Fitting a minibinder to a bacterial Rad52/22 protein

A tryptophan sits on a strand of our target, offering a broad ring to lean against and a ring NH that can donate a hydrogen bond. Around it lie greasy strand residues, charged loops and several helices. The target is a Rad52/22 double-strand break repair protein from the Terrabacteria group, possibly just one domain of it, and our binder is a helical miniprotein of 63 residues. Every structure and effect I describe is a model's prediction, plausible but never checked by experiment.

Here is the target: MTQPFTTIKPKLEAPFPMDIIEIKPTVVTKDKTRALAIAYAEVRAYQDRLDAVVGGEWAVTYRPLGPGAVICQLTLVGITREDVGEAEQTDPNKATVAVAQAFKRACSAFGLGRYLYSMPKVWAEYDQEKKCFVYPDRIIAHMYKQIGIKV

Here is the starting binder: MIEYLREQFKKYGITADMLKEYYEENKGRFTPRKREVFEQALAAKDDEDEAIRLMWKWLNLHI

The predicted pose of the binder on its target:
Amino acid sequence: MTQPFTTIKPKLEAPFPMDIIEIKPTVVTKDKTRALAIAYAEVRAYQDRLDAVVGGEWAVTYRPLGPGAVICQLTLVGITREDVGEAEQTDPNKATVAVAQAFKRACSAFGLGRYLYSMPKVWAEYDQEKKCFVYPDRIIAHMYKQIGIKV
Amino acid sequence: MIEYLREQFKKYGITADMLKEYYEENKGRFTPRKREVFEQALAAKDDEDEAIRLMWKWLNLHI
């Protein structure tokens, strides 16, 4: 039984629960003591949302676009949309990274995870040696509060 | 929406100069797509709104 896209779109667009959100640095200061944090979710969070909303009735295909770049084509409720993912050529996990990026971007074409592209980007204390933020939970809570989600 | 982006850059102290400095120092490690987007932002610097929009796109490129 196929639901219309207009019925499922709000369910796909709903933000992920805060406890599955992670952060990573996108820009690091010259002295390496601070970084601009951006929020993301793992591929499994996207897959779980698709399963919950359309009962597992979704499909992906992948095709190469070039070195380190992949197109993901996502089909659900009779509609197909696609997008590109890529990874740095020096990344030892570049195939996996490119596939994950393509999948997430194809999902965002249906609204799933799209809010992450508008999430606040926050300068925060960063430990360059450990390659992690010093107080990651505080940063994530701030981001979620700013978009009106109770934390 | 461009008004939201200007507010984000201002609120969190994200400036075009900070991003440019980071980009130039790290350019060699970015993917071709990530370099292309930032180069478009640099080319649009006389159009502040377009430059801001492209820099935001660049920050989001590999979420």
């Amino acid at each position: 039984m196929t639901q219309p896209f207009t019925t499922i779109k709000p369910k796909l667009e709903a933000p992920f629960p805060m406890d599955i959100i992670e952060i990573k640095p996108t820009v690091v200061t010259k002295d390496k003591t601070r970084a601009l944090a951006i929020a993301y979710a793992e591929v499994r969070a996207y897959q779980d949302r698709l399963d919950a909303v359309v009962g597992g009735e979704w499909a992906v295909t992948y095709r190469p676009l070039g070195p380190g770049a992949v197109i993901c084509q996502l089909t659900l409720v009779g509609i197909t949309r696609e997008d590109v993912g890529e990874a740095e050529q020096t990344d030892p996990n570049k195939a996996t990274v490119a596939v994950a990026q393509a999948f997430k971007r194809a999902c965002s074409a249906f609204g799933l995870g799209r809010y992450l592209y508008s999430m606040p980007k926050v300068w925060a204390e960063y430990d360059q040696e450990k390659k992690c933020f010093v107080y990651p939970d505080r940063i994530i809570a701030h981001m979620y509060k700013q978009i009106g989600i109770k934390v | 929406m461009i008004e939201y982006l200007r507010e984000q850059f201002k609120k969190y102290g994200i400036t075009a100069d900070m991003l440019k400095e980071y980009y130039e120092e790290n350019k060699g490690r970015f993917t071709p797509r990530k370099r292309e987007v930032f180069e478009q932002a640099l080319a649009a610097k006389d159009d502040e709104d377009e430059a801001i929009r492209l820099m935001w796109k660049w920050l989001n490129l590999h979420i």

That tryptophan is the target's Trp123. At the outset, the binder's first helix lies along the target stretch leading up to it, the second reaches target Val27 and Lys30, and the fourth meets target Leu36, Tyr117 and Lys121. Each design makes one swap in the binder, and we compare it with the parent, meaning the best design so far.

We begin with Y12L, in the first helix, and predicted binding stays put. The binder's tyrosine rests against target Pro120, Val122 and His142, and hydrogen bonds to that histidine. Leucine gives these up and settles against target Leu36 and Lys121, keeping the backbone hydrogen bond to Trp123. Nearby contacts reshuffle, and one set seems to pay for the other. We keep the parent.

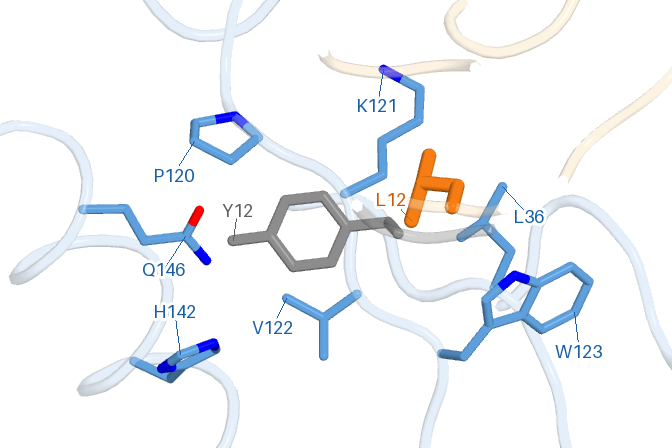
Y12L, with the old side chain in gray, the new one in orange, and target residues including Leu36, Pro120, Lys121, Val122 and His142 in blue. The close-ups each come from a single predicted structure, whose polar contacts are dashed; a bond that most other predictions lack is treated as absent in the text.

Carrying K34E, in the third helix, the design probably binds no differently from the parent. The lysine only grazes target Thr26 and Glu86, and glutamate makes no lasting contact. The pose does shift: binder Tyr4 leaves target Ser118 for Pro120, Val122 and His142, and binder Lys11 loses its hydrogen bond to target Gln146. These changes appear to balance, and the parent stays.

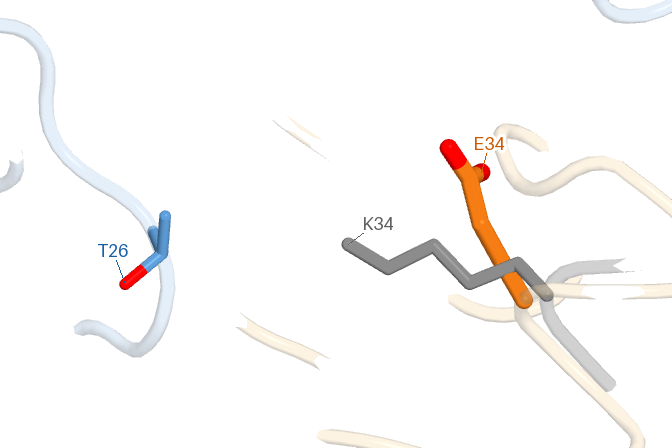
K34E, shown with target Thr26.

Against the parent, Y12F likely loses on binding. Phenylalanine still touches target Pro120 and Val122, but trades His142, hydrogen bond included, for contact with Gln146. We might blame the missing hydroxyl, but remember that leucine lacks it too. Perhaps the ring stays in much the same place without its polar anchor, whereas leucine finds compensation elsewhere. Tyrosine remains.

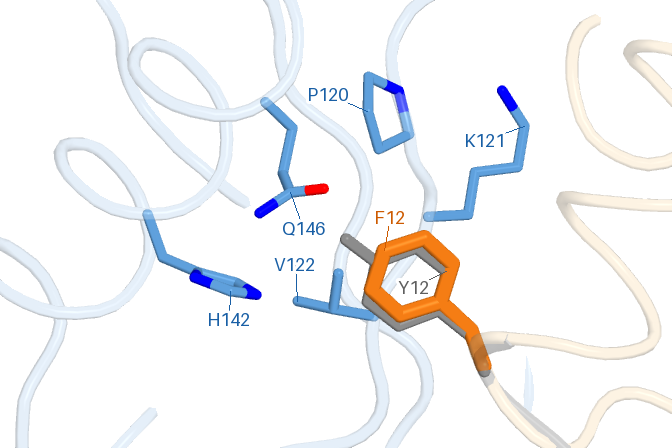
Y12F among target Pro120, Lys121, Val122, His142 and Gln146.

Here's the takeaway for M55F, in the fourth helix: predicted binding improves. Methionine has no steady partner on the target, while phenylalanine reaches Val27 and Leu36, two greasy strand residues well suited to a nonpolar ring. The pose shifts, with the same changes at binder Tyr4 and Lys11 that we saw in K34E. Since those brought no gain there, the new packing is the likelier cause. This design becomes the parent.

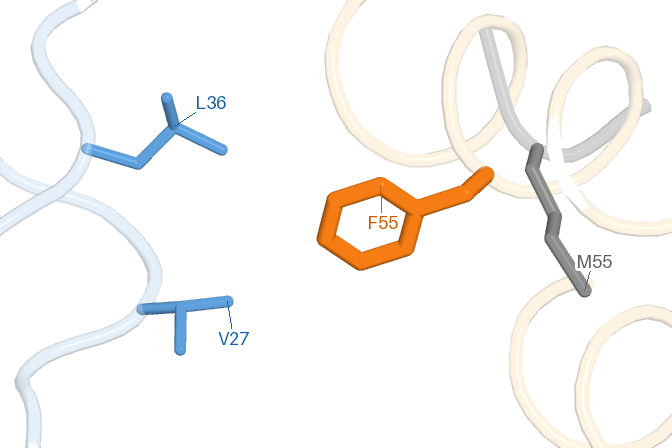
M55F beside target Val27 and Leu36.

If the binder undergoes H62F, near the end of that helix, the complex should form as readily as before. Both rings lie against target Thr26 and Ile38, and both residues hydrogen bond to target Lys24 through their backbone. Histidine's ring nitrogens seem to add little in this pose. The swap is not carried forward.

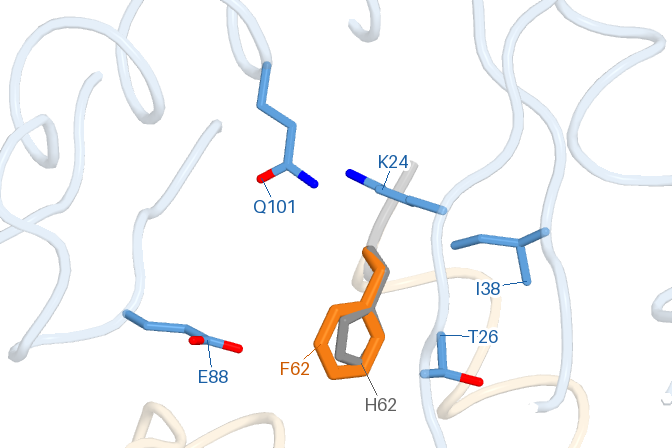
H62F with target Lys24, Thr26, Ile38, Glu88 and Gln101.

For the Y22W variant, in the second helix, we'd expect binding to be stronger than the parent's. Old and new rings both contact target Val27, and the larger indole may cover that nonpolar side chain more fully. Elsewhere, binder Tyr4 gains packing with target His142 and binder Ile63 gains a backbone hydrogen bond to target Gln101, while binder His62 slips off target Thr26 and Ile38. The gain may therefore be partly indirect. Our new parent carries M55F and Y22W.

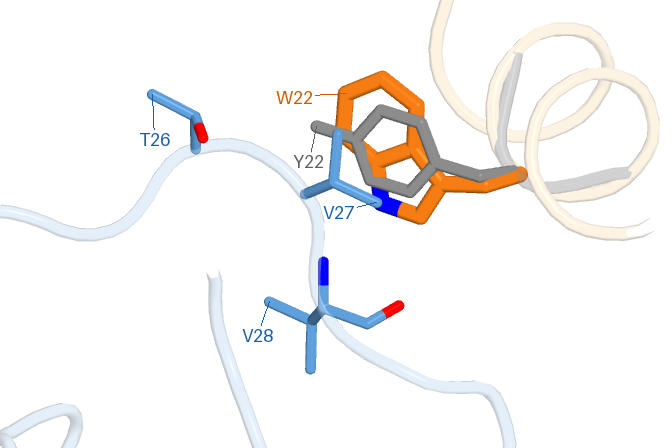
Y22W next to target Thr26, Val27 and Val28.

With W56Y, in the fourth helix, modelled binding is unchanged. Tryptophan leans on target Ser118 and Lys121. Tyrosine keeps the lysine contact and hydrogen bonds to the target backbone at Tyr117, Ser118 and Met119. That sounds like progress, but such bonds must displace water, and the smaller ring gives up some packing, so the exchange may simply be even. We stay with tryptophan.

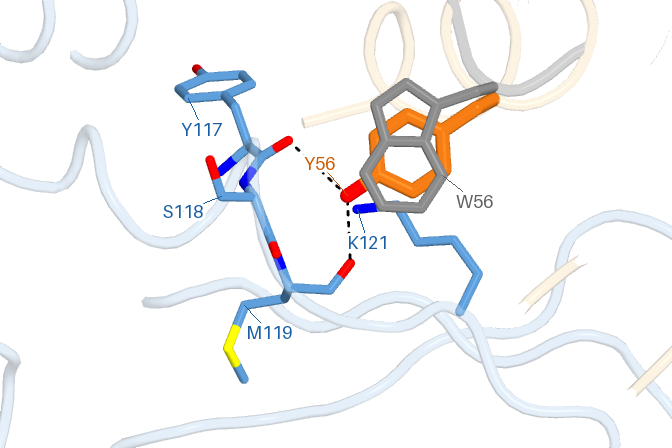
W56Y with target Tyr117, Ser118, Met119 and Lys121.

Carrying A51S, in the same helix, the binder is probably a match for the parent. Neither alanine nor serine has a steady contact with the target, so the added hydroxyl has little to work with. Binder Thr31 picks up a contact with target Gln89, to no evident benefit, and the parent stands.

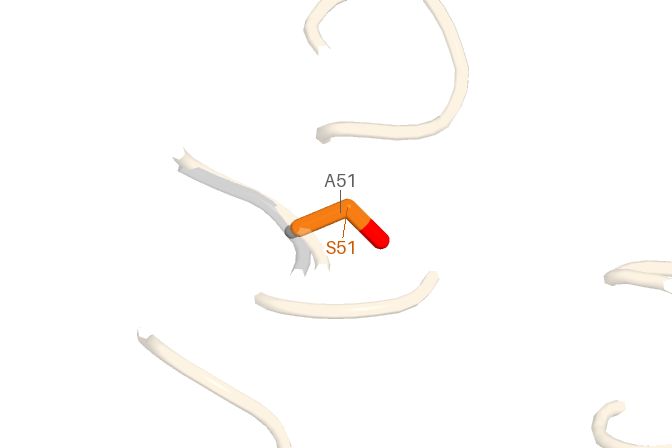
A51S, with no target residue near enough to be drawn.

Back in the first helix, Q8K likely loses to the parent on binding. Glutamine lies against target Trp123 and hydrogen bonds to its backbone, whereas lysine hardly reaches it. A neutral amide can both give and accept hydrogen bonds, which suits the edge of a strand, and a flexible, charged tip seems a poor substitute. A new contact between binder Met1 and target Ile147 does not make up the difference. We keep glutamine.

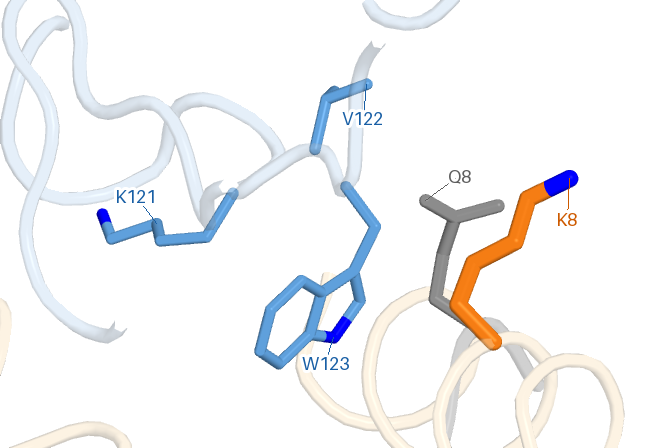
Q8K near target Lys121, Val122 and Trp123.

The takeaway for M1I, at the binder's amino terminus, is that predicted binding deteriorates. Methionine only brushes target Ser118, Met119 and Pro120. Isoleucine sits more firmly against Ser118, and binder Leu59 gains contact with target Ile38. These contacts don't explain the loss. Methionine stays.

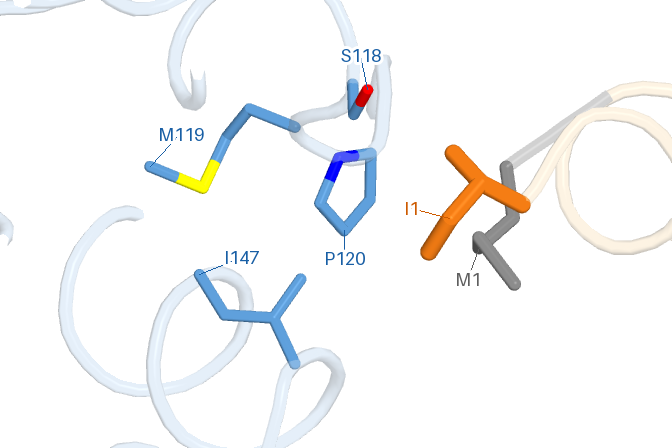
M1I with target Ser118, Met119, Pro120 and Ile147.

If the binder undergoes K34F, we expect the complex to form just as readily. The ring lies against target Glu86, which lysine merely skims, while binder Tyr4 loses its packing with target His142. A nonpolar ring presumably gains little from an acidic neighbour, and the parent is unchanged.

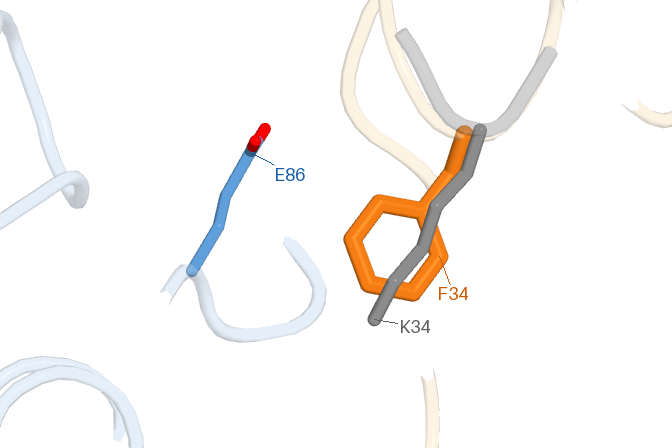
K34F beside target Glu86.

For the F9N variant, in the first helix, we'd expect tighter binding than the parent's. Phenylalanine rests against target Trp123, and asparagine replaces that packing with a hydrogen bond to the same residue. Binder Gln8 also gains contact with target Val122, though binder Tyr4 loses its packing with His142. A small polar side chain may let the helix seat itself better along this strand than a bulky ring does. F9N joins M55F and Y22W in the parent.

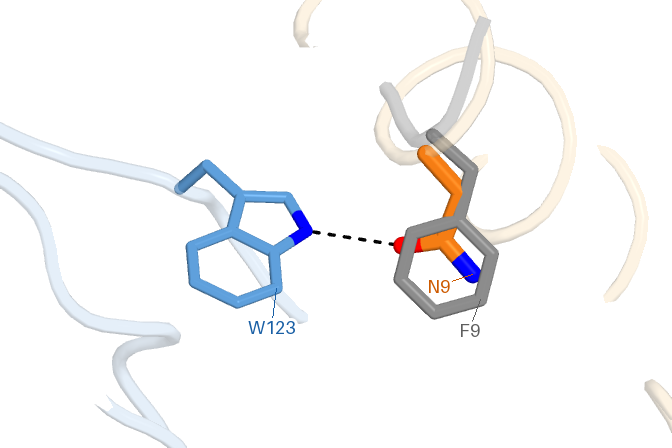
F9N beside target Trp123.

What happens to predicted binding with K34R is that it stays level. Where lysine scarcely meets target Glu86, arginine lies against it, forms a salt bridge with it, and hydrogen bonds to its backbone and to target Gln101. Yet glutamate, phenylalanine and arginine have now all tied with lysine. Possibly water competes well for these polar partners, leaving little net gain. We keep lysine.

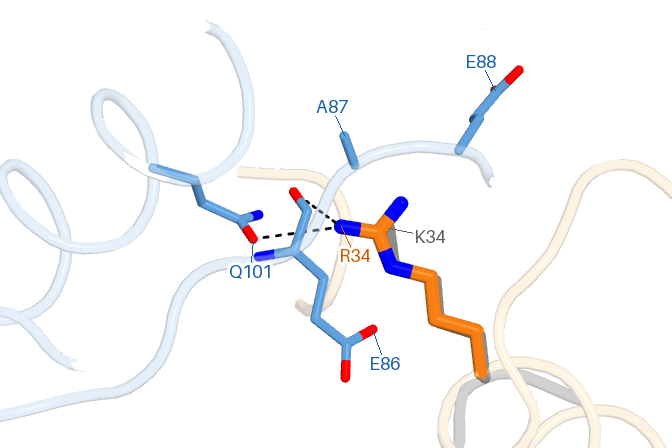
K34R with target Glu86, Ala87, Glu88 and Gln101.

Carrying Y12K, the design is probably a far weaker binder than the parent. By now the binder's Tyr12 has different neighbours, lying against target Arg34 and Trp123. With lysine, the model finds no pose it can trust, so we have no new contacts to read. A reasonable guess is that losing nonpolar bulk while placing a positive charge beside an arginine disrupts the fit. Tyrosine stays.

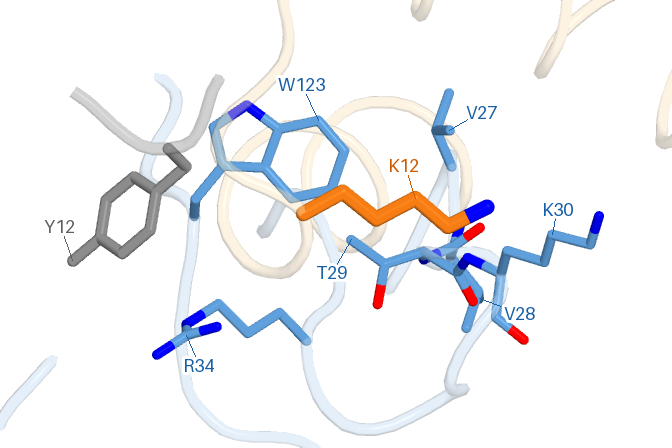
Y12K laid onto the parent's pose, with target residues including Lys30, Arg34 and Trp123.

Against the parent, I63Y, at the carboxyl terminus, likely comes off worse on binding. Isoleucine nestles against target Leu116 and Tyr117, with a backbone hydrogen bond to Gln101. Tyrosine keeps all that, reaches target Ile38, and adds hydrogen bonds to Lys121 and the Leu116 backbone. The contacts don't account for the loss, though the larger ring may be a strained fit. We retain isoleucine.

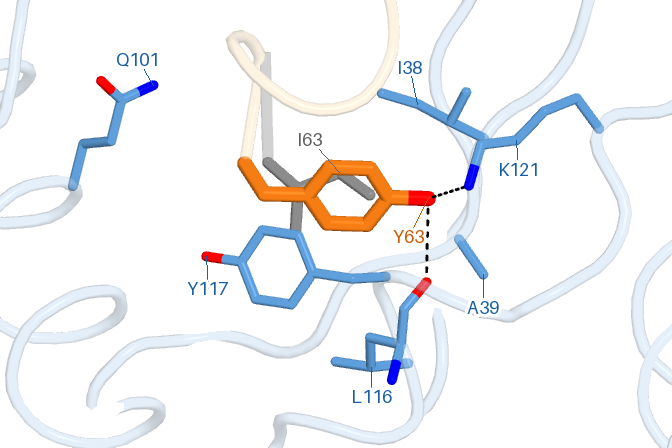
I63Y among target Ile38, Gln101, Leu116, Tyr117 and Lys121.

For I14K, in the loop after the first helix, the takeaway is that modelled binding suffers. Both side chains touch target Trp123, but binder Gln8 loses its contact with target Val122. A branched hydrocarbon probably covers the indole better than lysine, whose charged end prefers water. The parent stands.

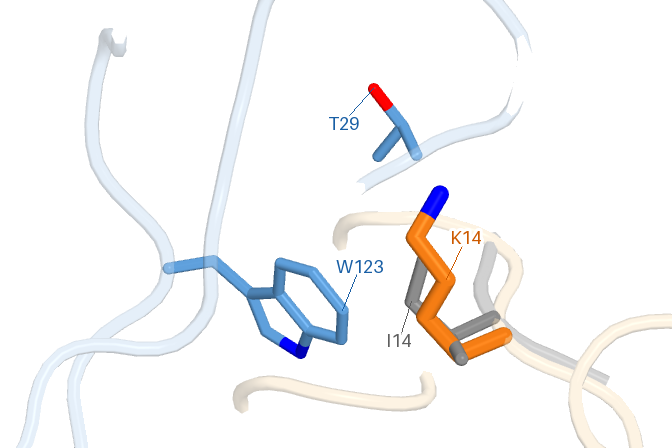
I14K with target Thr29 and Trp123.

If the binder undergoes G28Q, in the second helix, the complex is expected to form about as readily. Glycine sits just within reach of target Gln89 and Thr90. The variant hydrogen bonds to Gln89, but through its backbone, so the added side chain seems to contribute little. We leave glycine in place.

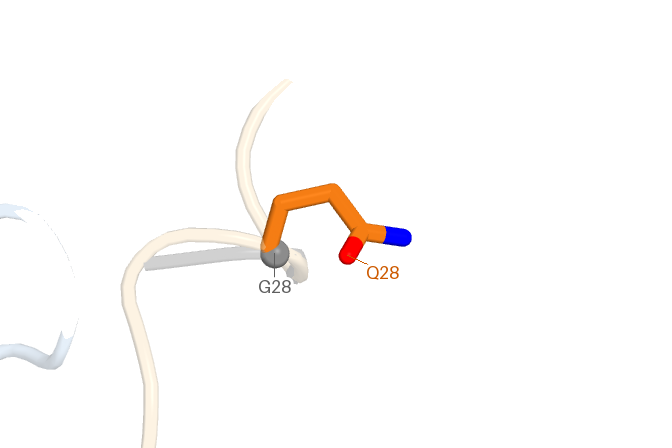
G28Q, shown without target residues because none is close enough.

The best design overall carries M55F, Y22W and F9N. It is predicted to bind far better than the starting design, and the model is confident of its interface.

Here is its sequence: MIEYLREQNKKYGITADMLKEWYEENKGRFTPRKREVFEQALAAKDDEDEAIRLFWKWLNLHI

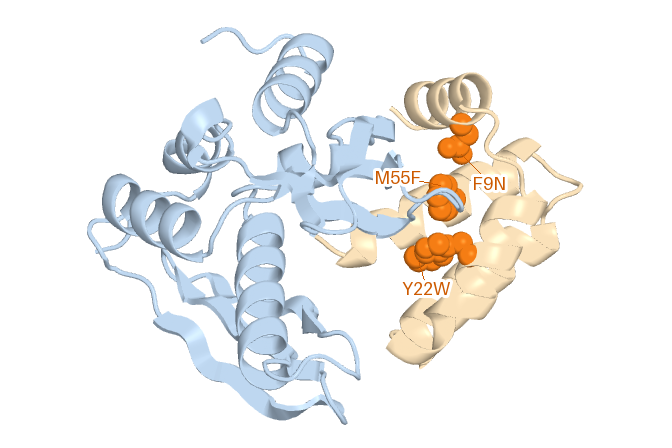
The final complex, with the target in pale blue, the binder in pale orange, and the side chains changed by F9N, Y22W and M55F as orange spheres.

So what does this target want? The predictions favor large aromatic side chains over its greasy strand surface, with binder Phe55 against target Val27 and Leu36, and binder Trp22 against target Thr26, Val27 and Val28. Around target Trp123 they favor a mixture: neutral amides at binder positions 8 and 9 for hydrogen bonding, and tyrosine at 12 and isoleucine at 14 for packing. Leucine also serves at 12, though we see that only in the starting design.

The final model also relies on positions we never vary. Binder Tyr4 lies against target Pro120 and Val122, binder Trp58 and Leu59 add nonpolar cover, and binder Asn60 hydrogen bonds to target Tyr117 and Lys121. Binder Glu21, Arg29 and Arg33 form salt bridges with target Lys30, Glu88 and Glu86, respectively.

Above all, the predictions argue against lysine near the target's tryptophan, at binder positions 8, 14 and especially 12. They also prefer tyrosine to phenylalanine at 12, methionine to isoleucine at 1, and isoleucine to tyrosine at 63. Binder positions 28, 34, 51, 56 and 62 tolerate the swaps we try without gaining from them, so an extra hydrogen bond or salt bridge is, by itself, little reason to expect tighter binding here.